# Side-chain replacements in a minibinder against a Rhizobium HEPN domain protein

Target, an Apea-like HEPN domain-containing protein from Rhizobium (possibly one domain of it): MTRDDAVDAILDATIGLEVLLGDQENQALSYKLRLRAGALARLSGTRKPADVVASVKKIYEVRSAIVHGLKTKKPKKRLLEPEAEPFAAERAAAADMLRFAIDLLLEHPVYLDPLKIDADLLIEPAVPEGQGG

Starting minibinder, 66 residues: PSKKEAERIRNIFLGMIAMVFPKGTASRPRLAKKLGFKSVEELNKYADEAKIQFKKEIADLLKQYL

Predicted structure:
């Protein structure tokens, strides 16, 4: 795996997350995506919402560093990072988050509208049946 | 959404599946059933085609950053 392949994979995955969870307003996109992914985690019951929020935040910090480096970094600067597979963990985390979002939205297609995520899962979440008992 | 817009959304979704759900894993048969494909081979064909188009669109966007 070359560094350029991992960078491409991370960028591709974040674009995928934006397609699934973003809206037509790009303002505060990273913040919206974190909250919406956390809401899907809560809906799923398979992941802690706080862990998902933190993961998305980290994914976007990495993406921001990549984008900044592509625009301002001189050639060969990345060769000063002697790690054999830079971004391997970040690539895996981004792909995993996109897989999670894909699985949840295929099961709950009403939430392909991210404003419905906001309304149903963040603002007025239903009390899970059997947990209040 | 128009027919053209719905088809574009569907293809982007399939391209994402091709990117992050490896062939030969249990996810592919599950996704094939969920999406209404006749077989995992049919899903793989459409996903491979969609991945090519998705990667082409992403590559064009990334060139604009450099």
């Amino acid at each position: 795996m070359t560094r350029d392949d991992a960078v491409d994979a991370i960028l591709d995955a974040t674009i995928g997350l934006e397609v699934l969870l973003g809206d037509q307003e790009n303002q505060a996109l990273s913040y919206k995506l974190r909250l919406r992914a956390g809401a899907l985690a809560r809906l799923s019951g398979t992941r802690k919402p706080a862990d998902v929020v933190a993961s998305v935040k980290k994914i976007y910090e990495v993406r921001s560093a990549i984008v900044h480096g592509l625009k301002t970094k001189k050639p060969k600067k990345r060769l000063l990072e002697p790690e054999a597979e830079p971004f391997a963990a970040e690539r895996a985390a981004a792909a995993d988050m996109l897989r999670f979002a894909i699985d949840l939205l295929l099961e709950h297609p009403v939430y392909l509208d991210p404003l419905k995520i906001d309304a149903d899962l963040l603002i007025e979440p239903a009390v899970p049946e059997g947990q209040g008992g | 959404p128009s027919k053209k817009e719905a088809e574009r959304i569907r293809n982007i979704f399939l391209g994402m599946i091709a990117m992050v759900f490896p062939k030969g894993t249990a996810s592919r048969p599950r996704l094939a059933k969920k999406l209404g494909f006749k077989s995992v081979e049919e899903l793989n064909k459409y996903a491979d085609e969609a991945k090519i188009q998705f990667k082409k669109e992403i590559a064009d966007l990334l060139k604009q950053y450099l």

The site was largely helical. Binder helix 1 lay on a hydrophobic patch that included target Leu20, Leu98 and Ile102. Binder helix 2 sat by target Asp103 and Leu106, and helix 3 ran past target Leu11, Asp12 and Ile15. All structures and binding changes here were predicted by computation, not observed in experiments.

Each mutant was made from, and compared with, the best design so far, called the incumbent.

## The flanking helices

The K55F mutant was predicted to be less able to bind the target. Binder Lys55, in helix 3, had formed a salt bridge with target Asp12, which phenylalanine cannot do. The mutant could not be placed reliably, so the lost charge pair was only a likely cause. Lys55 stayed.

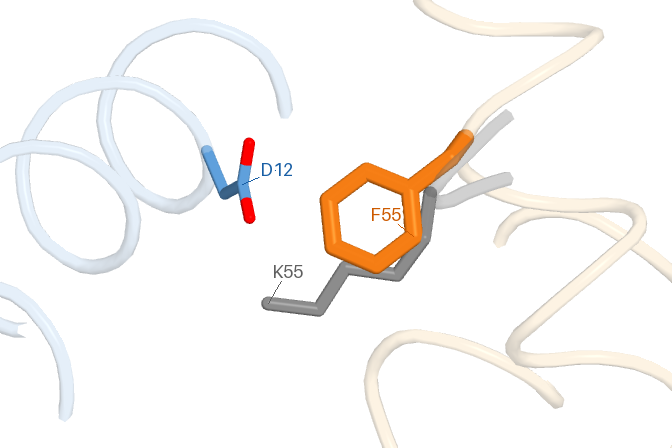
K55F laid onto the earlier design's pose beside target Asp12, with the old side chain gray, the new one orange and the target residue blue. Throughout, dashed lines are the polar contacts of just the one model drawn; a bond that most other predictions lack is treated as absent in the text.

With K34Y, the binder appeared in the model to bind less tightly. Lys34, in binder helix 2, had rested against target Leu106, presumably through its flexible hydrocarbon stem. A rigid ring may have fitted less well, but the mutant's position was uncertain. The starting design remained the incumbent.

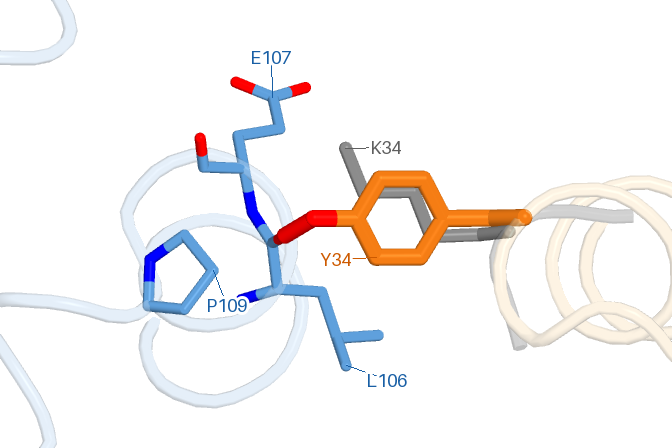
K34Y with target Leu106, Glu107 and Pro109.

Predicted binding after L62Y improved greatly. In binder helix 3, Leu62 had touched target Leu11; tyrosine kept that contact and also reached target Ile15. The longer side chain probably covered more of this hydrophobic surface. This mutant became the incumbent.

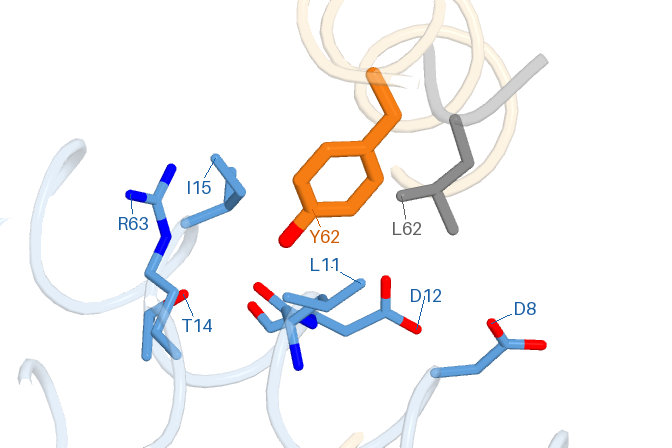
L62Y with target Leu11, Asp12, Ile15 and neighbours.

## The central patch and its borders

The F13K mutant was classified by the prediction as strongly affinity-reducing. Phe13, in binder helix 1, had nestled among target Leu20, Ile102, Leu105, Leu106 and Leu112. No dependable arrangement emerged for lysine, whose charge would probably be costly to bury there. Phe13 was retained.

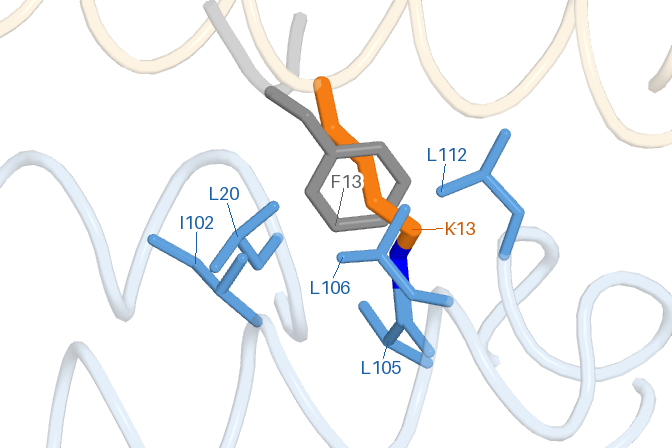
F13K among target Leu20, Ile102, Leu105, Leu106 and Leu112.

According to the prediction, Y62V bound far worse than the incumbent. Binder Tyr62 had spanned target Leu11 and Ile15, whereas valine made no consistent contact with the target. It was probably too short, and its branched shape also suits helices poorly. Tyr62 stayed.

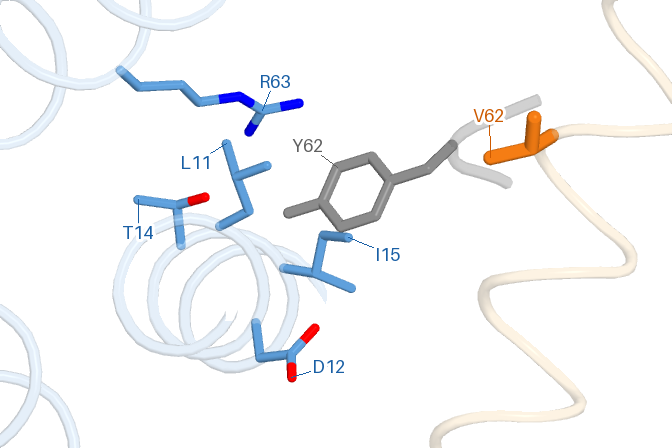
Y62V with target Leu11, Ile15 and neighbours.

The V20M replacement was expected to leave the binder much less able to bind. Val20, in binder helix 1, had fitted against target Ala95, Leu98 and Arg99, with a backbone hydrogen bond to that arginine. Methionine may have been too long for this spot, though the modelled complex was too uncertain to tell. It was dropped.

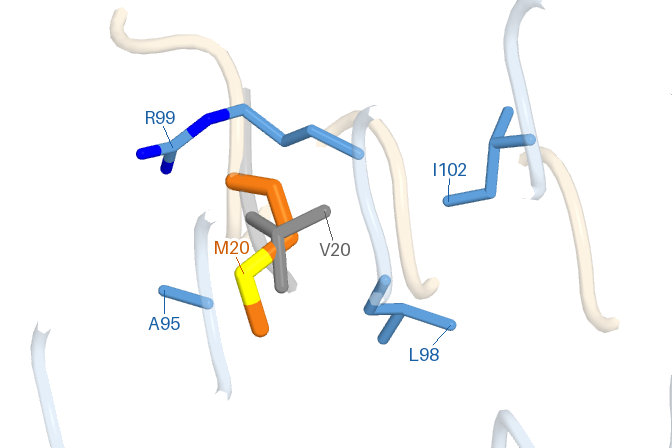
V20M with target Ala95, Leu98, Arg99 and Ile102.

## Helix 2 and the preceding loop

With L31Q, the modelled binder appeared to hold the target far less tightly. In binder helix 2, both Leu31 and the glutamine only grazed target Asp103 and Leu106, so the contacts did not explain the loss. The leucine, which was kept, may have supported the binder's own fold.

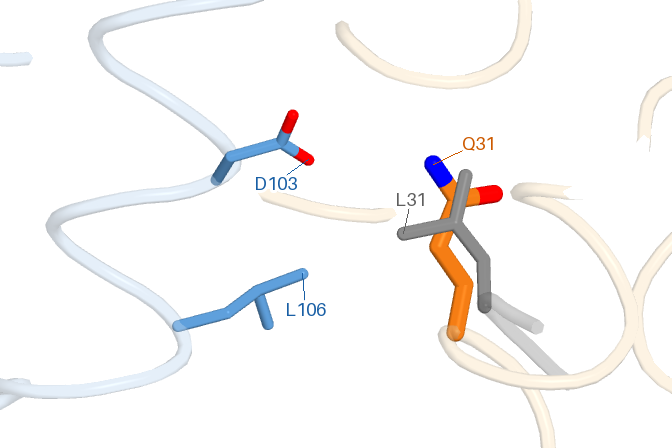
L31Q with target Asp103 and Leu106.

Computed binding after F21G deteriorated sharply. Binder Phe21, in the loop after helix 1, had leaned on target Arg99 and Ile102. The mutant had no trustworthy placement; removing the ring probably cost packing and loosened the loop. The incumbent stood.

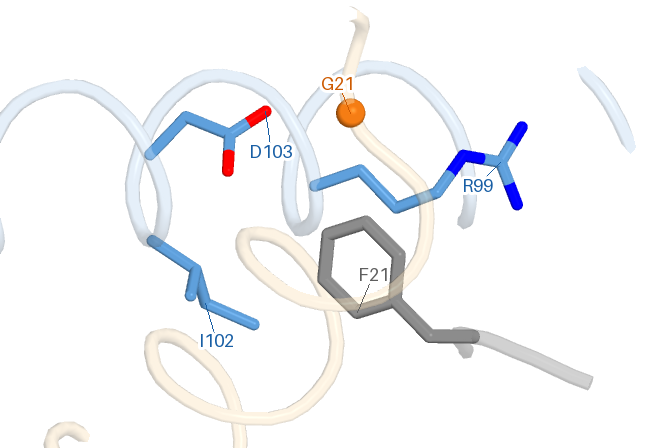
F21G laid onto the earlier design's pose, with target Arg99, Ile102 and Asp103.

For L35F, the computed classification was strongly affinity-enhancing. Leu35, in binder helix 2, had scarcely reached target Leu106, whereas phenylalanine packed against it. This added hydrophobic cover apparently outweighed the loss of contact between binder Tyr62 and target Ile15. L35F was carried forward with L62Y.

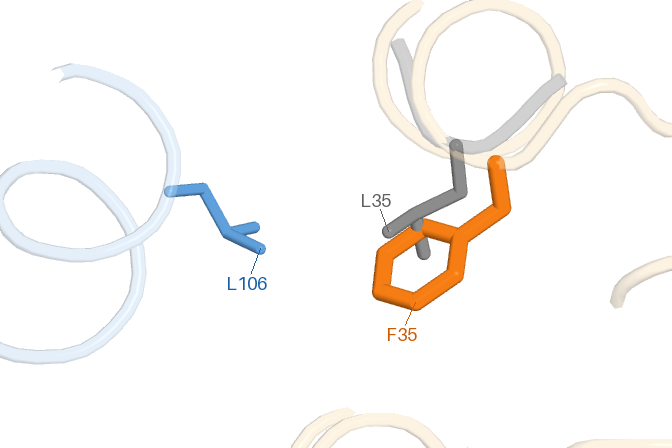
L35F beside target Leu106.

The prediction had F35Y binding far worse than the incumbent. Binder Phe35 had lain against target Leu106, but the tyrosine mutant could not be positioned with confidence. The extra hydroxyl may have lacked room or a hydrogen-bonding partner. Phe35 remained.

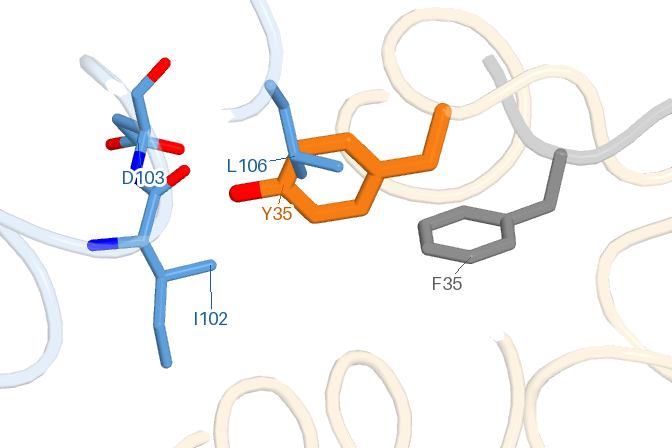
F35Y laid onto the earlier design's pose, with target Ile102, Asp103 and Leu106.

## Along the target from Asp8 to Val19

The Y62R mutant was predicted to be about as able to bind as the incumbent. Binder Tyr62 had contacted target Leu11; arginine instead formed salt bridges with target Asp8 and Asp12 and lay against target Ile15. This partly acidic, partly hydrophobic surface seemed to accept either long side chain. Tyr62 was kept.

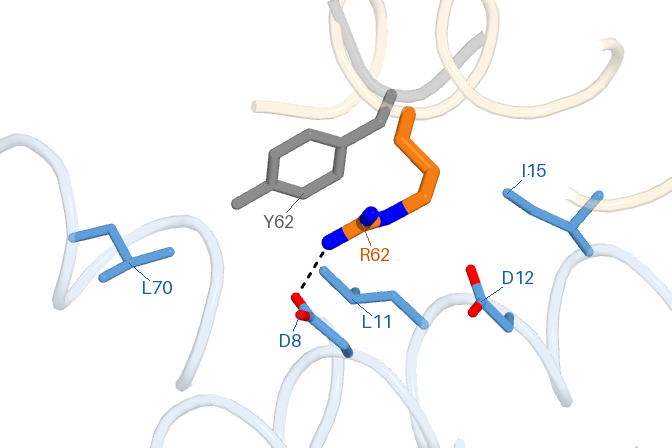
Y62R with target Asp8, Leu11, Asp12 and Ile15.

With I58F, the binder appeared to bind more tightly in the computation. Ile58, in binder helix 3, had touched target Asp12 and Ile15, while phenylalanine met target Val19. Binder Phe54 also gained contact with target Ile15 and Val19, and binder Tyr62 gained a hydrogen bond to target Asp12. The benefit may therefore have come from reseating the whole helix. I58F joined the incumbent.

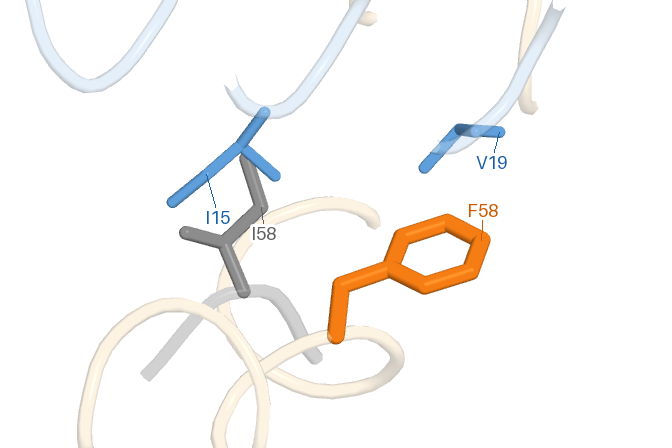
I58F with target Ile15 and Val19, the old binder laid onto the new pose.

Predicted binding after I12V remained comparable. Ile12, in binder helix 1, only brushed target Val19, as did the smaller valine, suggesting that the extra carbon contributed little. The replacement was not carried forward.

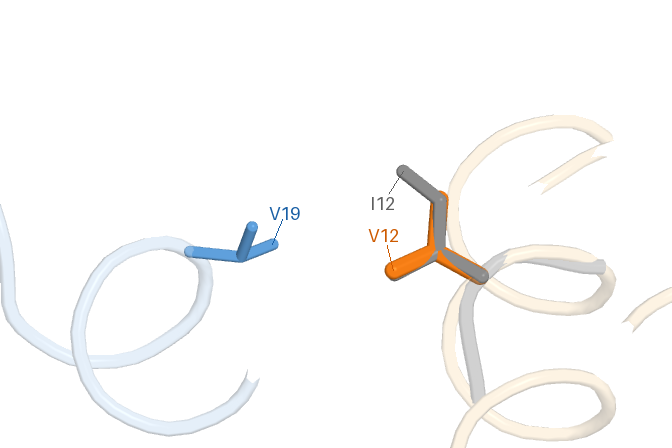
I12V beside target Val19.

## Around target Ile102, Asp12 and Leu106

The I17M mutant was classed as affinity-reducing in the model. Both Ile17, in binder helix 1, and the methionine made only marginal contact with target Ile102, which left the decline unexplained. Ile17 stayed.

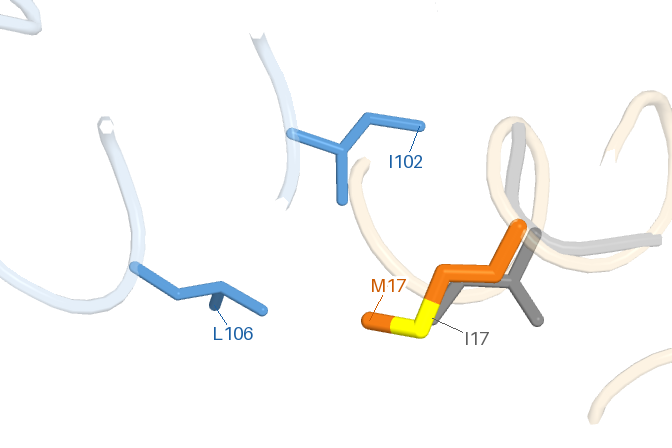
I17M with target Ile102 and Leu106.

According to the prediction, K55R bound about as well as the incumbent. Arginine preserved the salt bridge from binder position 55 to target Asp12. Together with K55F, this suggested that positive charge mattered more than exact shape. Lysine was retained.

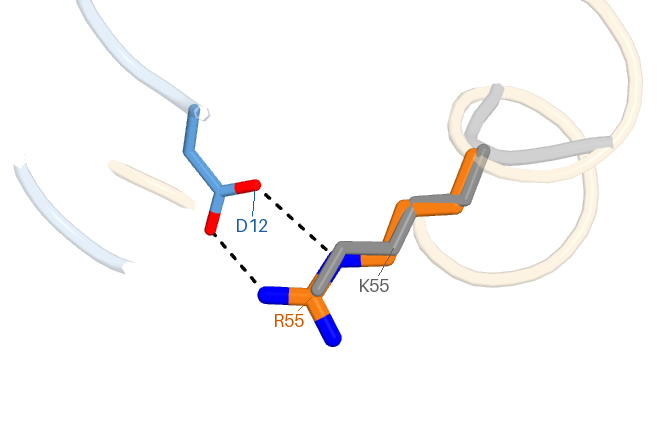
K55R beside target Asp12.

The F58L replacement was expected to leave the binder less able to bind. Binder position 58 moved from target Val19 back to Asp12 and Ile15, and binder Lys55 gained packing against target Asp12. However, binder Phe54 lost its packing with target Ile15, binder Tyr62 its packing with target Asp12, and binder Tyr65 its hydrogen bond to target Glu18. The ring again seemed to help seat its neighbours, and it was kept.

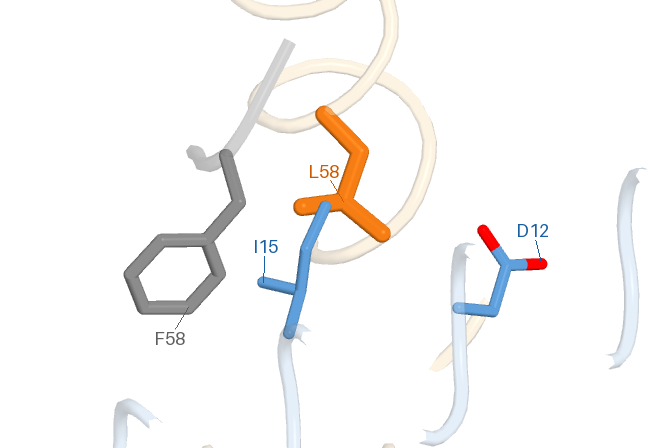
F58L with target Asp12 and Ile15, the old binder laid onto the new pose.

With F35H, the modelled binder appeared to bind about as tightly. Histidine at binder position 35 rested on target Leu106, as phenylalanine had. Given the leucine and tyrosine results, a compact flat ring seemed to matter more than hydrophobicity alone. The incumbent was unchanged.

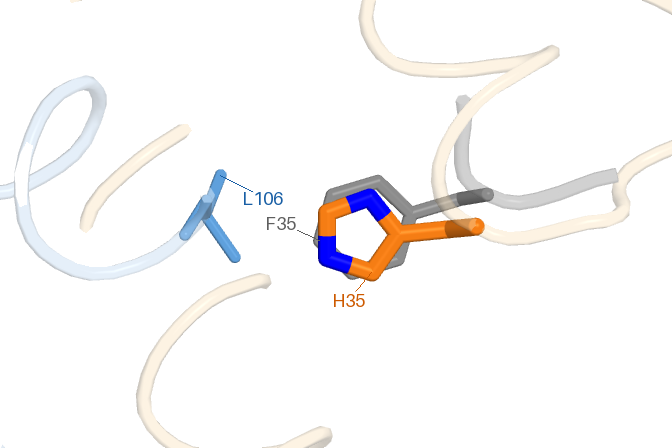
F35H beside target Leu106.

## The whole interface

The best design carried L35F, I58F and L62Y. It was predicted to bind far better than the start, and its interface was modelled with confidence.

Final sequence: PSKKEAERIRNIFLGMIAMVFPKGTASRPRLAKKFGFKSVEELNKYADEAKIQFKKEFADLYKQYL

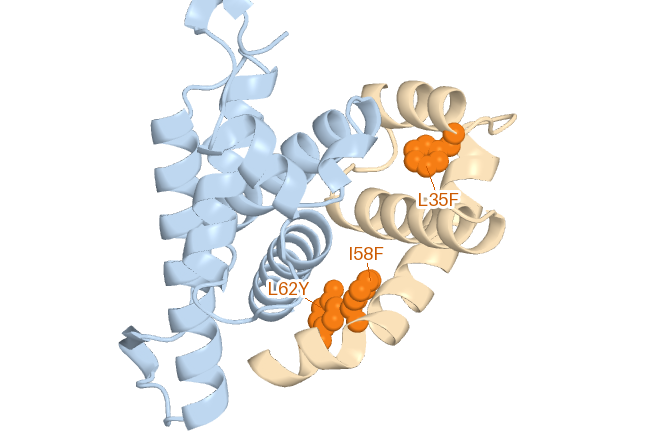
The final complex, with the target pale blue, the binder pale orange and side chains that differ from the start as orange spheres.

The predictions favored a hydrophobic binder centre, with Phe13, Val20 and Phe21, alongside the untested Met16, covering the patch around target Leu20, Leu98 and Ile102. On binder helix 2, they favored phenylalanine or histidine at 35 against target Leu106, and Lys34, which in the final model also paired with target Glu107. On binder helix 3, they favored lysine or arginine at 55 facing target Asp12, phenylalanine at 58 against target Val19, and a long side chain with a polar tip, tyrosine or arginine, at 62.

In the binder, the predictions argued against a positive charge at 13, a longer side chain at 20, glycine at 21, tyrosine at 34 or 35, phenylalanine at 55, and smaller aliphatic residues at 58 or 62. They also favored keeping binder Ile17 and Leu31, although both hardly reached the target.